Student: How does a binder grip a site with small nonpolar patches, glycine-rich loops and only a few charged side chains? The target is a nuclear transport factor 2 family protein from Actinomycetes.

Target: MSLVDSVRDAEVARSTAMAAGDLDALADLLHEDLRYGHASGLWDTKAEYLAKLAGGTLVYPAMTSTETGVLEADGLVLLWVEVDAEVITPAGQRHMHNASLTVWDVQGERPRMVAHQPTVLA

Starting minibinder: SRHRLQFKGLDPEEMQREIAKLPTDEDRARAQAILKAYLRVRLNQAGVASNEELAKMSPAELAALLEKVVPKEARAAMPVTITLDD

Structure prediction before any mutation:
């Protein structure tokens, strides 16, 4: 299995873990030095992001990622995706449609996301 | 777009009946996932279980827990919209 294919599998596993609410599985896919960007312009560390999800104020009953680009560069895989998700909050249902760059460290035993930056799509 | 279901309150039995009327297995499954998510958010807010514990429960288990721990008047004041879009 190529490094790019391993990252493709990891992104599927990430969206699956999000939809299942499986934070242990999600944590295994995230680098300890993660910087997770949100469309608002806020940036979370790994711990901040996981705590936000553990708080239960954001639930993702459906999430899909569709690859739009990929680049392997010396120990990293950059995976561009278009994300469609349903988000439930105390305020109700929200549809999320973003183009995201995901950056994956592939130097270890398994891919770990080290950066995420979204742009809102219409 | 496809369907919009609107409810004055969080009433799992009524919501299940309306979801069952959706025309395809895909639409019904999508609506069920959203219903489950609403139940998880509200039960988490009520402090009855962690989000991880709630994620593992069936919609029926979540509905039963909701009825046990959230008063009917409070549930009636929790409007819900389920939207299935393309």
């Amino acid at each position: 299995m190529s490094l790019v294919d391993s990252v493709r599998d990891a992104e599927v596993a990430r969206s699956t873990a999000m939809a299942a609410g499986d934070l242990d599985a999600l944590a295994d896919l995230l680098h300890e030095d993660l910087r997770y960007g949100h469309a608002s312009g806020l940036w979370d560390t790994k711990a901040e992001y996981l705590a936000k999800l553990a708080g239960g104020t954001l639930v993702y009953p459906a999430m899909t990622s569709t690859e739009t680009g990929v680049l392997e560069a010396d120990g990293l895989v950059l995976l561009w995706v278009e994300v469609d998700a349903e988000v439930i909050t105390p305020a109700g249902q929200r549809h999320m449609h973003n183009a995201s760059l995901t950056v994956w460290d592939v130097q270890g035993e398994r891919p770990r996301m080290v950066a995420h930056q979204p742009t809102v799509l219409a | 777009s496809r369907h919009r279901l609107q409810f004055k309150g969080l009433d799992p039995e009524e919501m299940q009946r309306e979801i069952a009327k959706l025309p395809t297995d895909e639409d019904r499954a999508r609506a069920q996932a959203i219903l489950k998510a609403y139940l998880r958010v509200r039960l988490n807010q009520a402090g009855v279980a962690s989000n991880e514990e709630l994620a593992k429960m069936s919609p029926a288990e979540l509905a039963a827990l909701l009825e046990k721990v959230v008063p009917k008047e409070a549930r009636a004041a929790m409007p819900v919209t389920i939207t299935l879009d393309d």

Tutor: Nonpolar patches offer packing and exposed backbone offers hydrogen bonds, but burying a polar group without a partner costs energy. All structures and binding outcomes here are predicted, not measured. Each mutant carries swaps in the binder and is compared with the incumbent, the best design so far.

Student: What does Val41→Asp do?

Tutor: Predicted affinity is far lower, with no reliable binding pose. Valine on the binder's second helix sits against the target's Val59, Ile88 and Pro90, where a carboxylate would probably lose water and gain no partner.

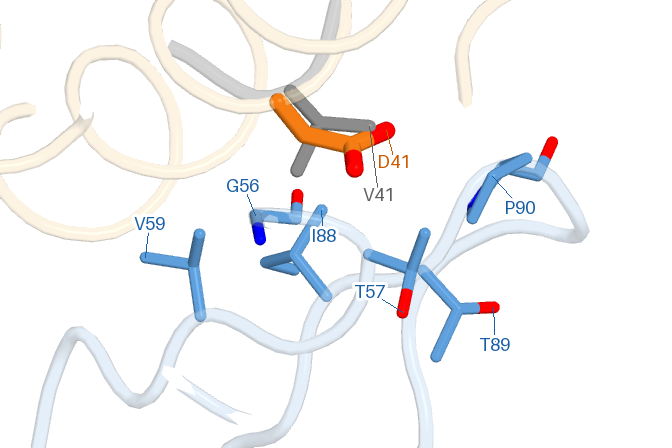
Val41→Asp is overlaid on the earlier pose near target Val59, Ile88 and Pro90, with the old side chain gray, the new one orange and the target blue. Dashes in these pictures mark polar contacts in a single prediction; some don't hold up in repeat predictions, and the text doesn't count them.

Student: And Ala37→Asn with Ala55→Glu?

Tutor: The pair is expected to hurt badly, leaving the pose uncertain. Ala37 nestles among target Val59, Pro61 and Ile88, while Ala55 touches target Gly21. A polar amide seems ill suited to that nonpolar cluster, but either swap could be responsible.

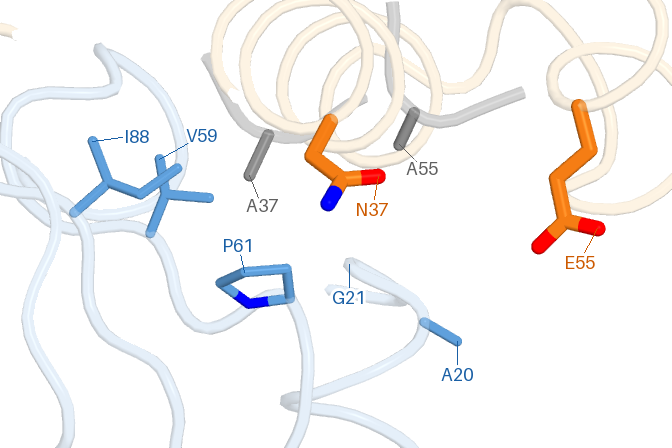
Ala37→Asn and Ala55→Glu are shown with target Gly21, Val59, Pro61 and Ile88.

Student: How about Val41→Arg with Asn51→Asp?

Tutor: Predicted affinity falls sharply, and no dependable pose emerges. Arginine brings bulk and charge to valine's nonpolar seat. Asn51 hydrogen-bonds to the backbone of target Leu53, and aspartate lacks its donor group. Both are plausible causes.

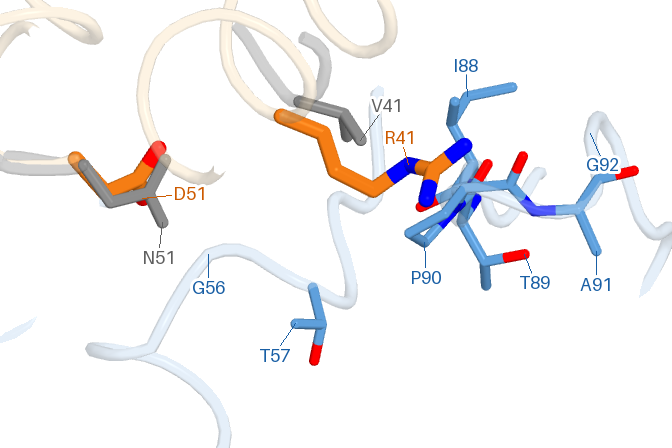
Val41→Arg and Asn51→Asp are overlaid on the earlier pose near target Gly56, Ile88 and Pro90.

Student: What about Ala55→Arg with Thr83→Leu?

Tutor: Predicted affinity is about the same, so the incumbent stays. Arginine keeps alanine's contact with target Gly21 and adds hydrogen bonds to the backbone of Ala20 and Gly21, without evident benefit. Binder position 83 bonds to target Gln93 through its own backbone, which leucine preserves.

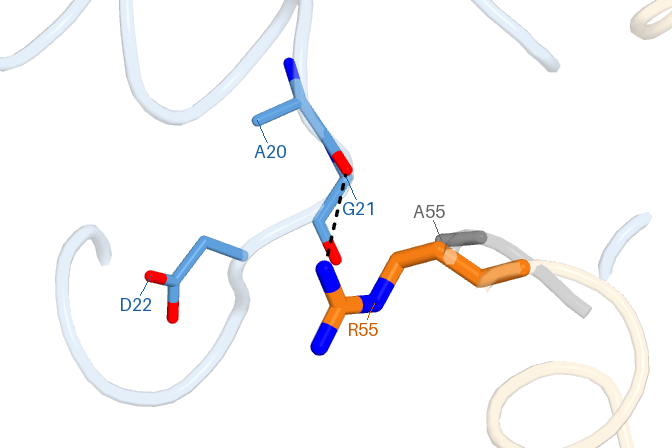
Ala55→Arg is shown beside target Ala20, Gly21 and Asp22.

Student: Ile34→Val with Glu52→Leu?

Tutor: These are expected to hurt greatly, and the pose becomes unreliable. Ile34 rests on target Pro61, and valine shortens its reach. Glu52 touches target Leu23 near the like-charged Asp24, so leucine looks reasonable on paper. The contacts don't explain so large a loss.

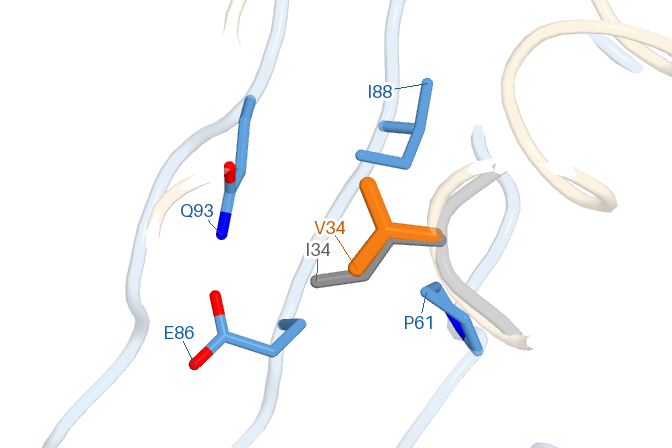
Ile34→Val is overlaid on the earlier pose near target Pro61, Glu86 and Ile88.

Student: What happens with Pro59→Ile, in the binder's fourth helix?

Tutor: Predicted affinity is higher, making this the new incumbent. Neither residue makes lasting contact with the target. Elsewhere, binder Arg30 gains a salt bridge to target Glu86, and binder Asn44 a hydrogen bond to the backbone of target Gly55. Replacing proline may subtly reposition the helices.

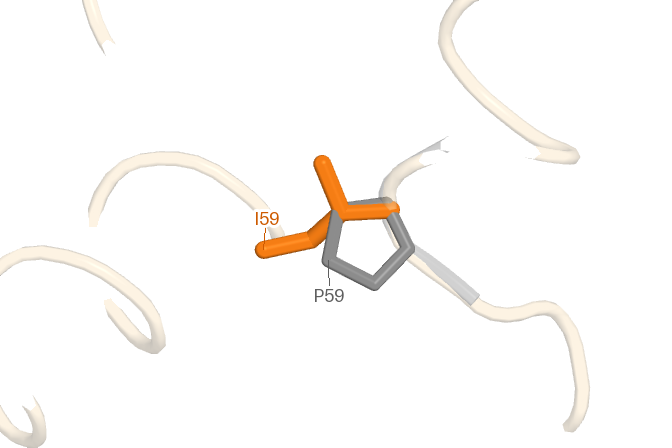
Pro59→Ile is shown with no target residue close enough to draw.

Student: And its neighbor, Ala60→Glu?

Tutor: Predicted affinity is essentially unchanged, and the swap is not kept. Neither side chain engages the target, so the charge probably stays in water.

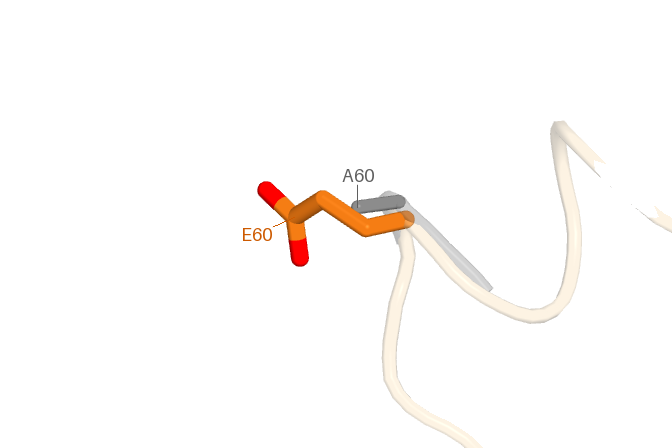
Ala60→Glu is shown with no target residue within drawing range.

Student: What does Ala37→Tyr do?

Tutor: It is expected to hurt severely, with no trustworthy pose. The space that alanine fills among target Val59, Pro61 and Ile88 is probably too tight for a ring.

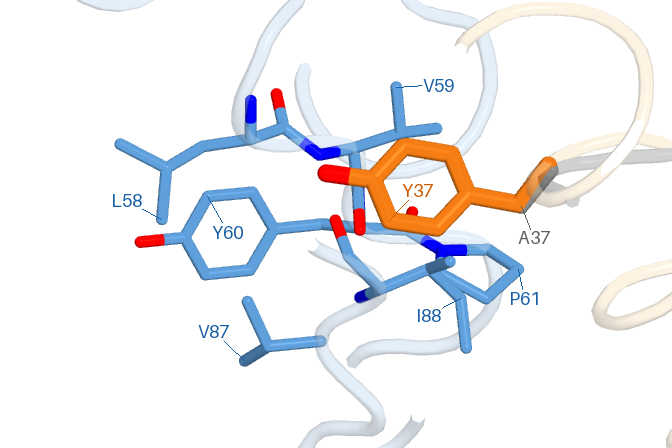
Ala37→Tyr is overlaid on the earlier pose near target Val59, Pro61 and Ile88.

Student: Ala33→Pro?

Tutor: Predicted affinity is much lower, and the pose is unresolved. Ala33 leans on target Pro61. Proline lacks the backbone NH that a helix uses, so it may distort the binder's main contact helix.

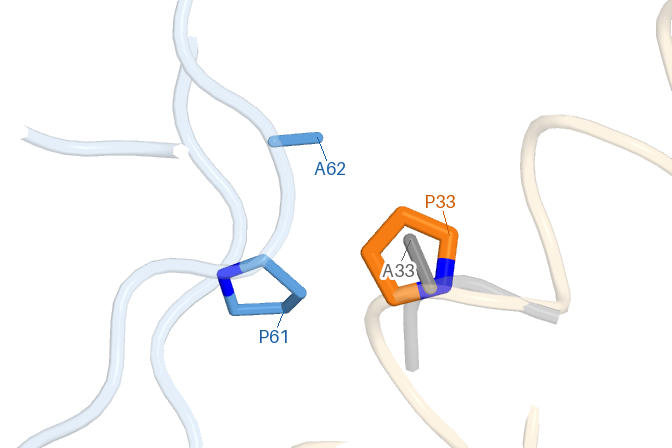
Ala33→Pro is overlaid on the earlier pose beside target Pro61 and Ala62.

Student: How do Ala37→Ser and Arg40→Glu fare?

Tutor: Together they are expected to hurt a great deal, and no convincing pose remains. Serine is small but puts a hydroxyl in alanine's nonpolar niche. Arg40 lies against target Val59, and glutamate shortens that side chain and reverses its charge. Their effects can't be separated.

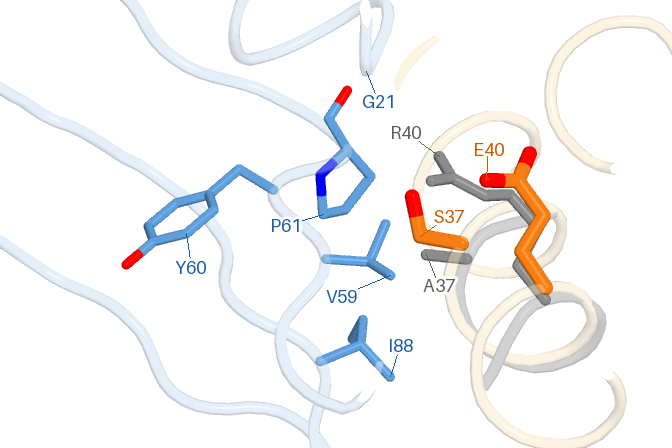
Ala37→Ser and Arg40→Glu are overlaid on the earlier pose near target Val59, Pro61 and Ile88.

Student: What about Ile34→Val with Thr83→Glu?

Tutor: Predicted affinity is lower. Valine still reaches target Pro61, and glutamate keeps the backbone bond to target Gln93. However, binder Tyr38 loses contact with target Gly92, and binder Asn44 its bond to target Gly55. Both mutants containing Val34 decline, which casts suspicion on it without isolating it.

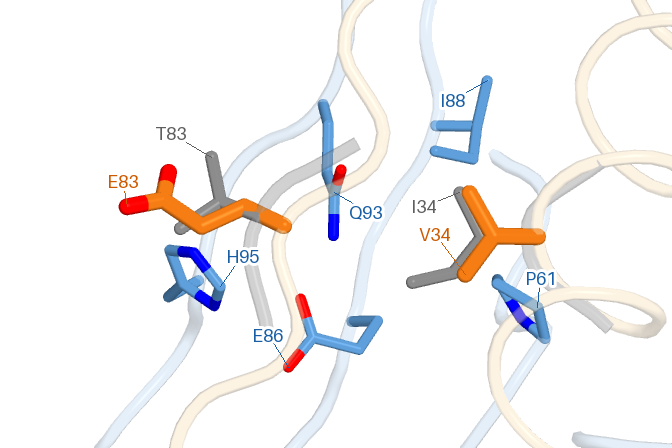
Ile34→Val and Thr83→Glu are shown with target Pro61, Ile88 and Gln93.

Student: Arg42→Met with Gln45→Trp?

Tutor: This combination is expected to hurt. Arg42 touches target Pro90 and hydrogen-bonds to its backbone, while methionine does neither. Tryptophan retains glutamine's contact with Pro90. Some packing appears elsewhere, but binder Asn44 loses its bond to target Gly55. Neither swap can be singled out.

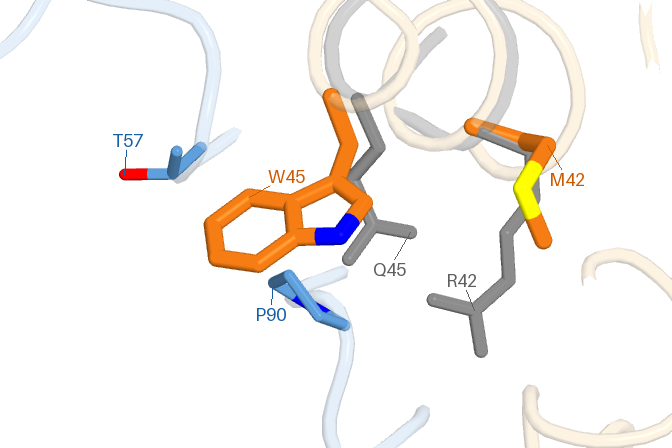
Arg42→Met and Gln45→Trp are shown with target Thr57 and Pro90.

Student: And Gln16→Glu with Arg42→Tyr?

Tutor: Predicted affinity rises, and both swaps enter the incumbent. Position 16 has no regular target contact before or after. Tyrosine also gives up arginine's hold on target Pro90, so that bond appears dispensable. Binder Val41 gains contact with target Thr89, but it does so in the previous mutant too, leaving the improvement unexplained.

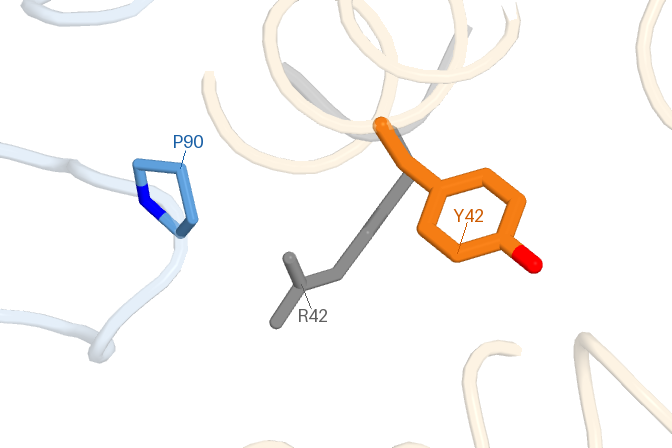
Arg42→Tyr is shown near target Pro90.

Student: What does Ala37→Met do?

Tutor: Predicted affinity drops steeply, with no credible pose. Methionine is nonpolar and flexible, so its failure suggests that size matters in alanine's niche among target Val59, Pro61 and Ile88.

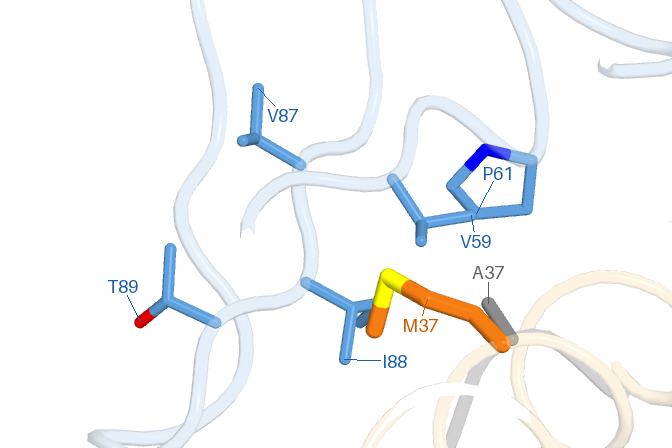
Ala37→Met is overlaid on the earlier pose near target Val59, Pro61 and Ile88.

Student: Asn44→Asp?

Tutor: It is expected to hurt considerably. Aspartate still touches target Gly56 but loses asparagine's hydrogen bond to the backbone of Gly55. The salt bridge from binder Arg30 to target Glu86 also disappears. A negative charge near backbone carbonyls may be unfavorable.

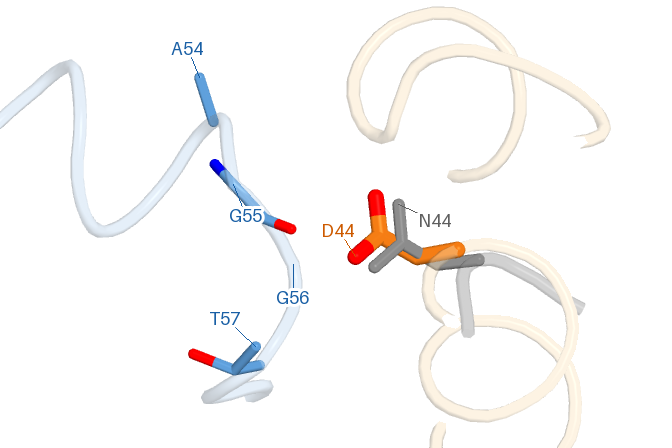
Asn44→Asp is shown beside target Gly55 and Gly56.

Student: How about Asn44→Val with Val69→Ser?

Tutor: The pair is expected to help and becomes the incumbent. Valine likewise keeps target Gly56 and drops the Gly55 bond, suggesting that aspartate's problem is charge more than the missing bond. Binder Arg30 now packs against target Glu86, and binder Val41 reaches target Thr57. Position 69 stays off the interface, though it may share the credit.

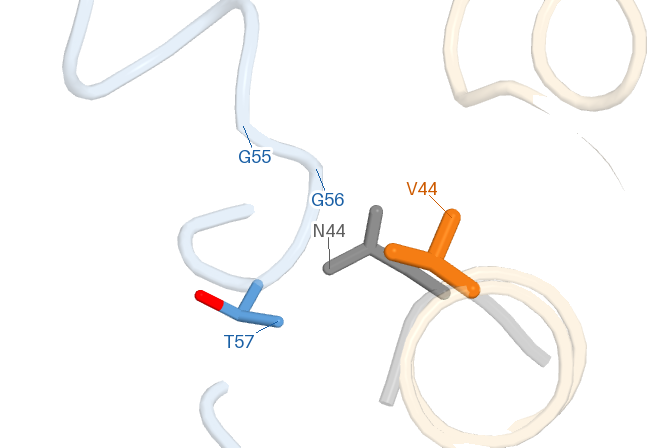
Asn44→Val is shown beside target Gly55, Gly56 and Thr57.

Student: And Asn51→Asp with Glu73→Asp?

Tutor: Predicted affinity is far lower, so the incumbent stands. Asn51 bonds to the backbone of target Leu53 and Ala54, whereas aspartate keeps only the contact with Gly56. Binder Arg30 also loses target Glu86, and binder Ala33 loses target Pro61. Position 73 has no stable target contact either way, so the lost amide is the likelier cause, though unproven.

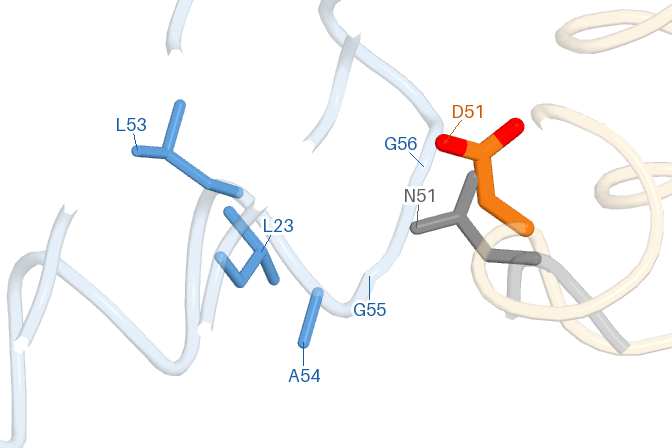
Asn51→Asp is shown with target Leu53, Ala54 and Gly56.

Student: Which design comes out best overall?

Tutor: The one carrying Gln16→Glu, Arg42→Tyr, Asn44→Val, Pro59→Ile and Val69→Ser. Its predicted affinity is far higher than the starting design's, and its interface is modelled with confidence.

Final design: SRHRLQFKGLDPEEMEREIAKLPTDEDRARAQAILKAYLRVYLVQAGVASNEELAKMSIAELAALLEKSVPKEARAAMPVTITLDD

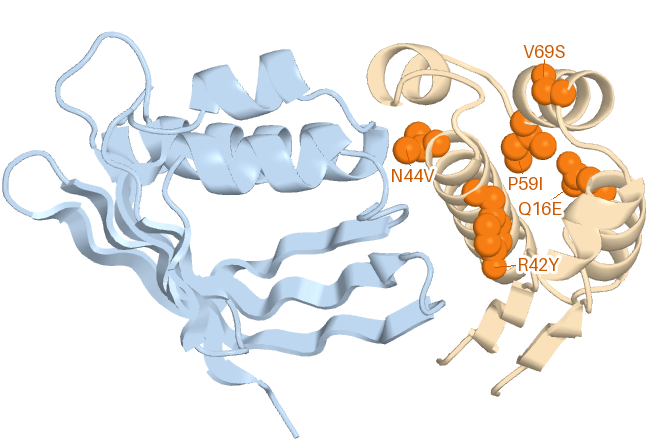
The final complex shows the target in pale blue, the binder in pale orange and side chains changed from the start as orange spheres.

Student: So what does this target want from a binder?

Tutor: The predictions favor a helix laid across target Val59, Pro61, Ile88 and Pro90, with tiny Ala37 and nonpolar Val41 at its center, supported by Ala33, Ile34, Tyr38, Arg40 and Gln45. Around that core, they favor Arg30 pairing with target Glu86, an uncharged residue at binder position 44, and Asn51's amide facing the backbone of target Leu53 and Ala54. Binder position 83 contributes through its backbone, and Arg42 is replaceable. They argue against bulk at binder position 37, proline at 33 and aspartate at 41 or 44, and, less certainly, against polarity at 37, valine at 34 and aspartate at 51.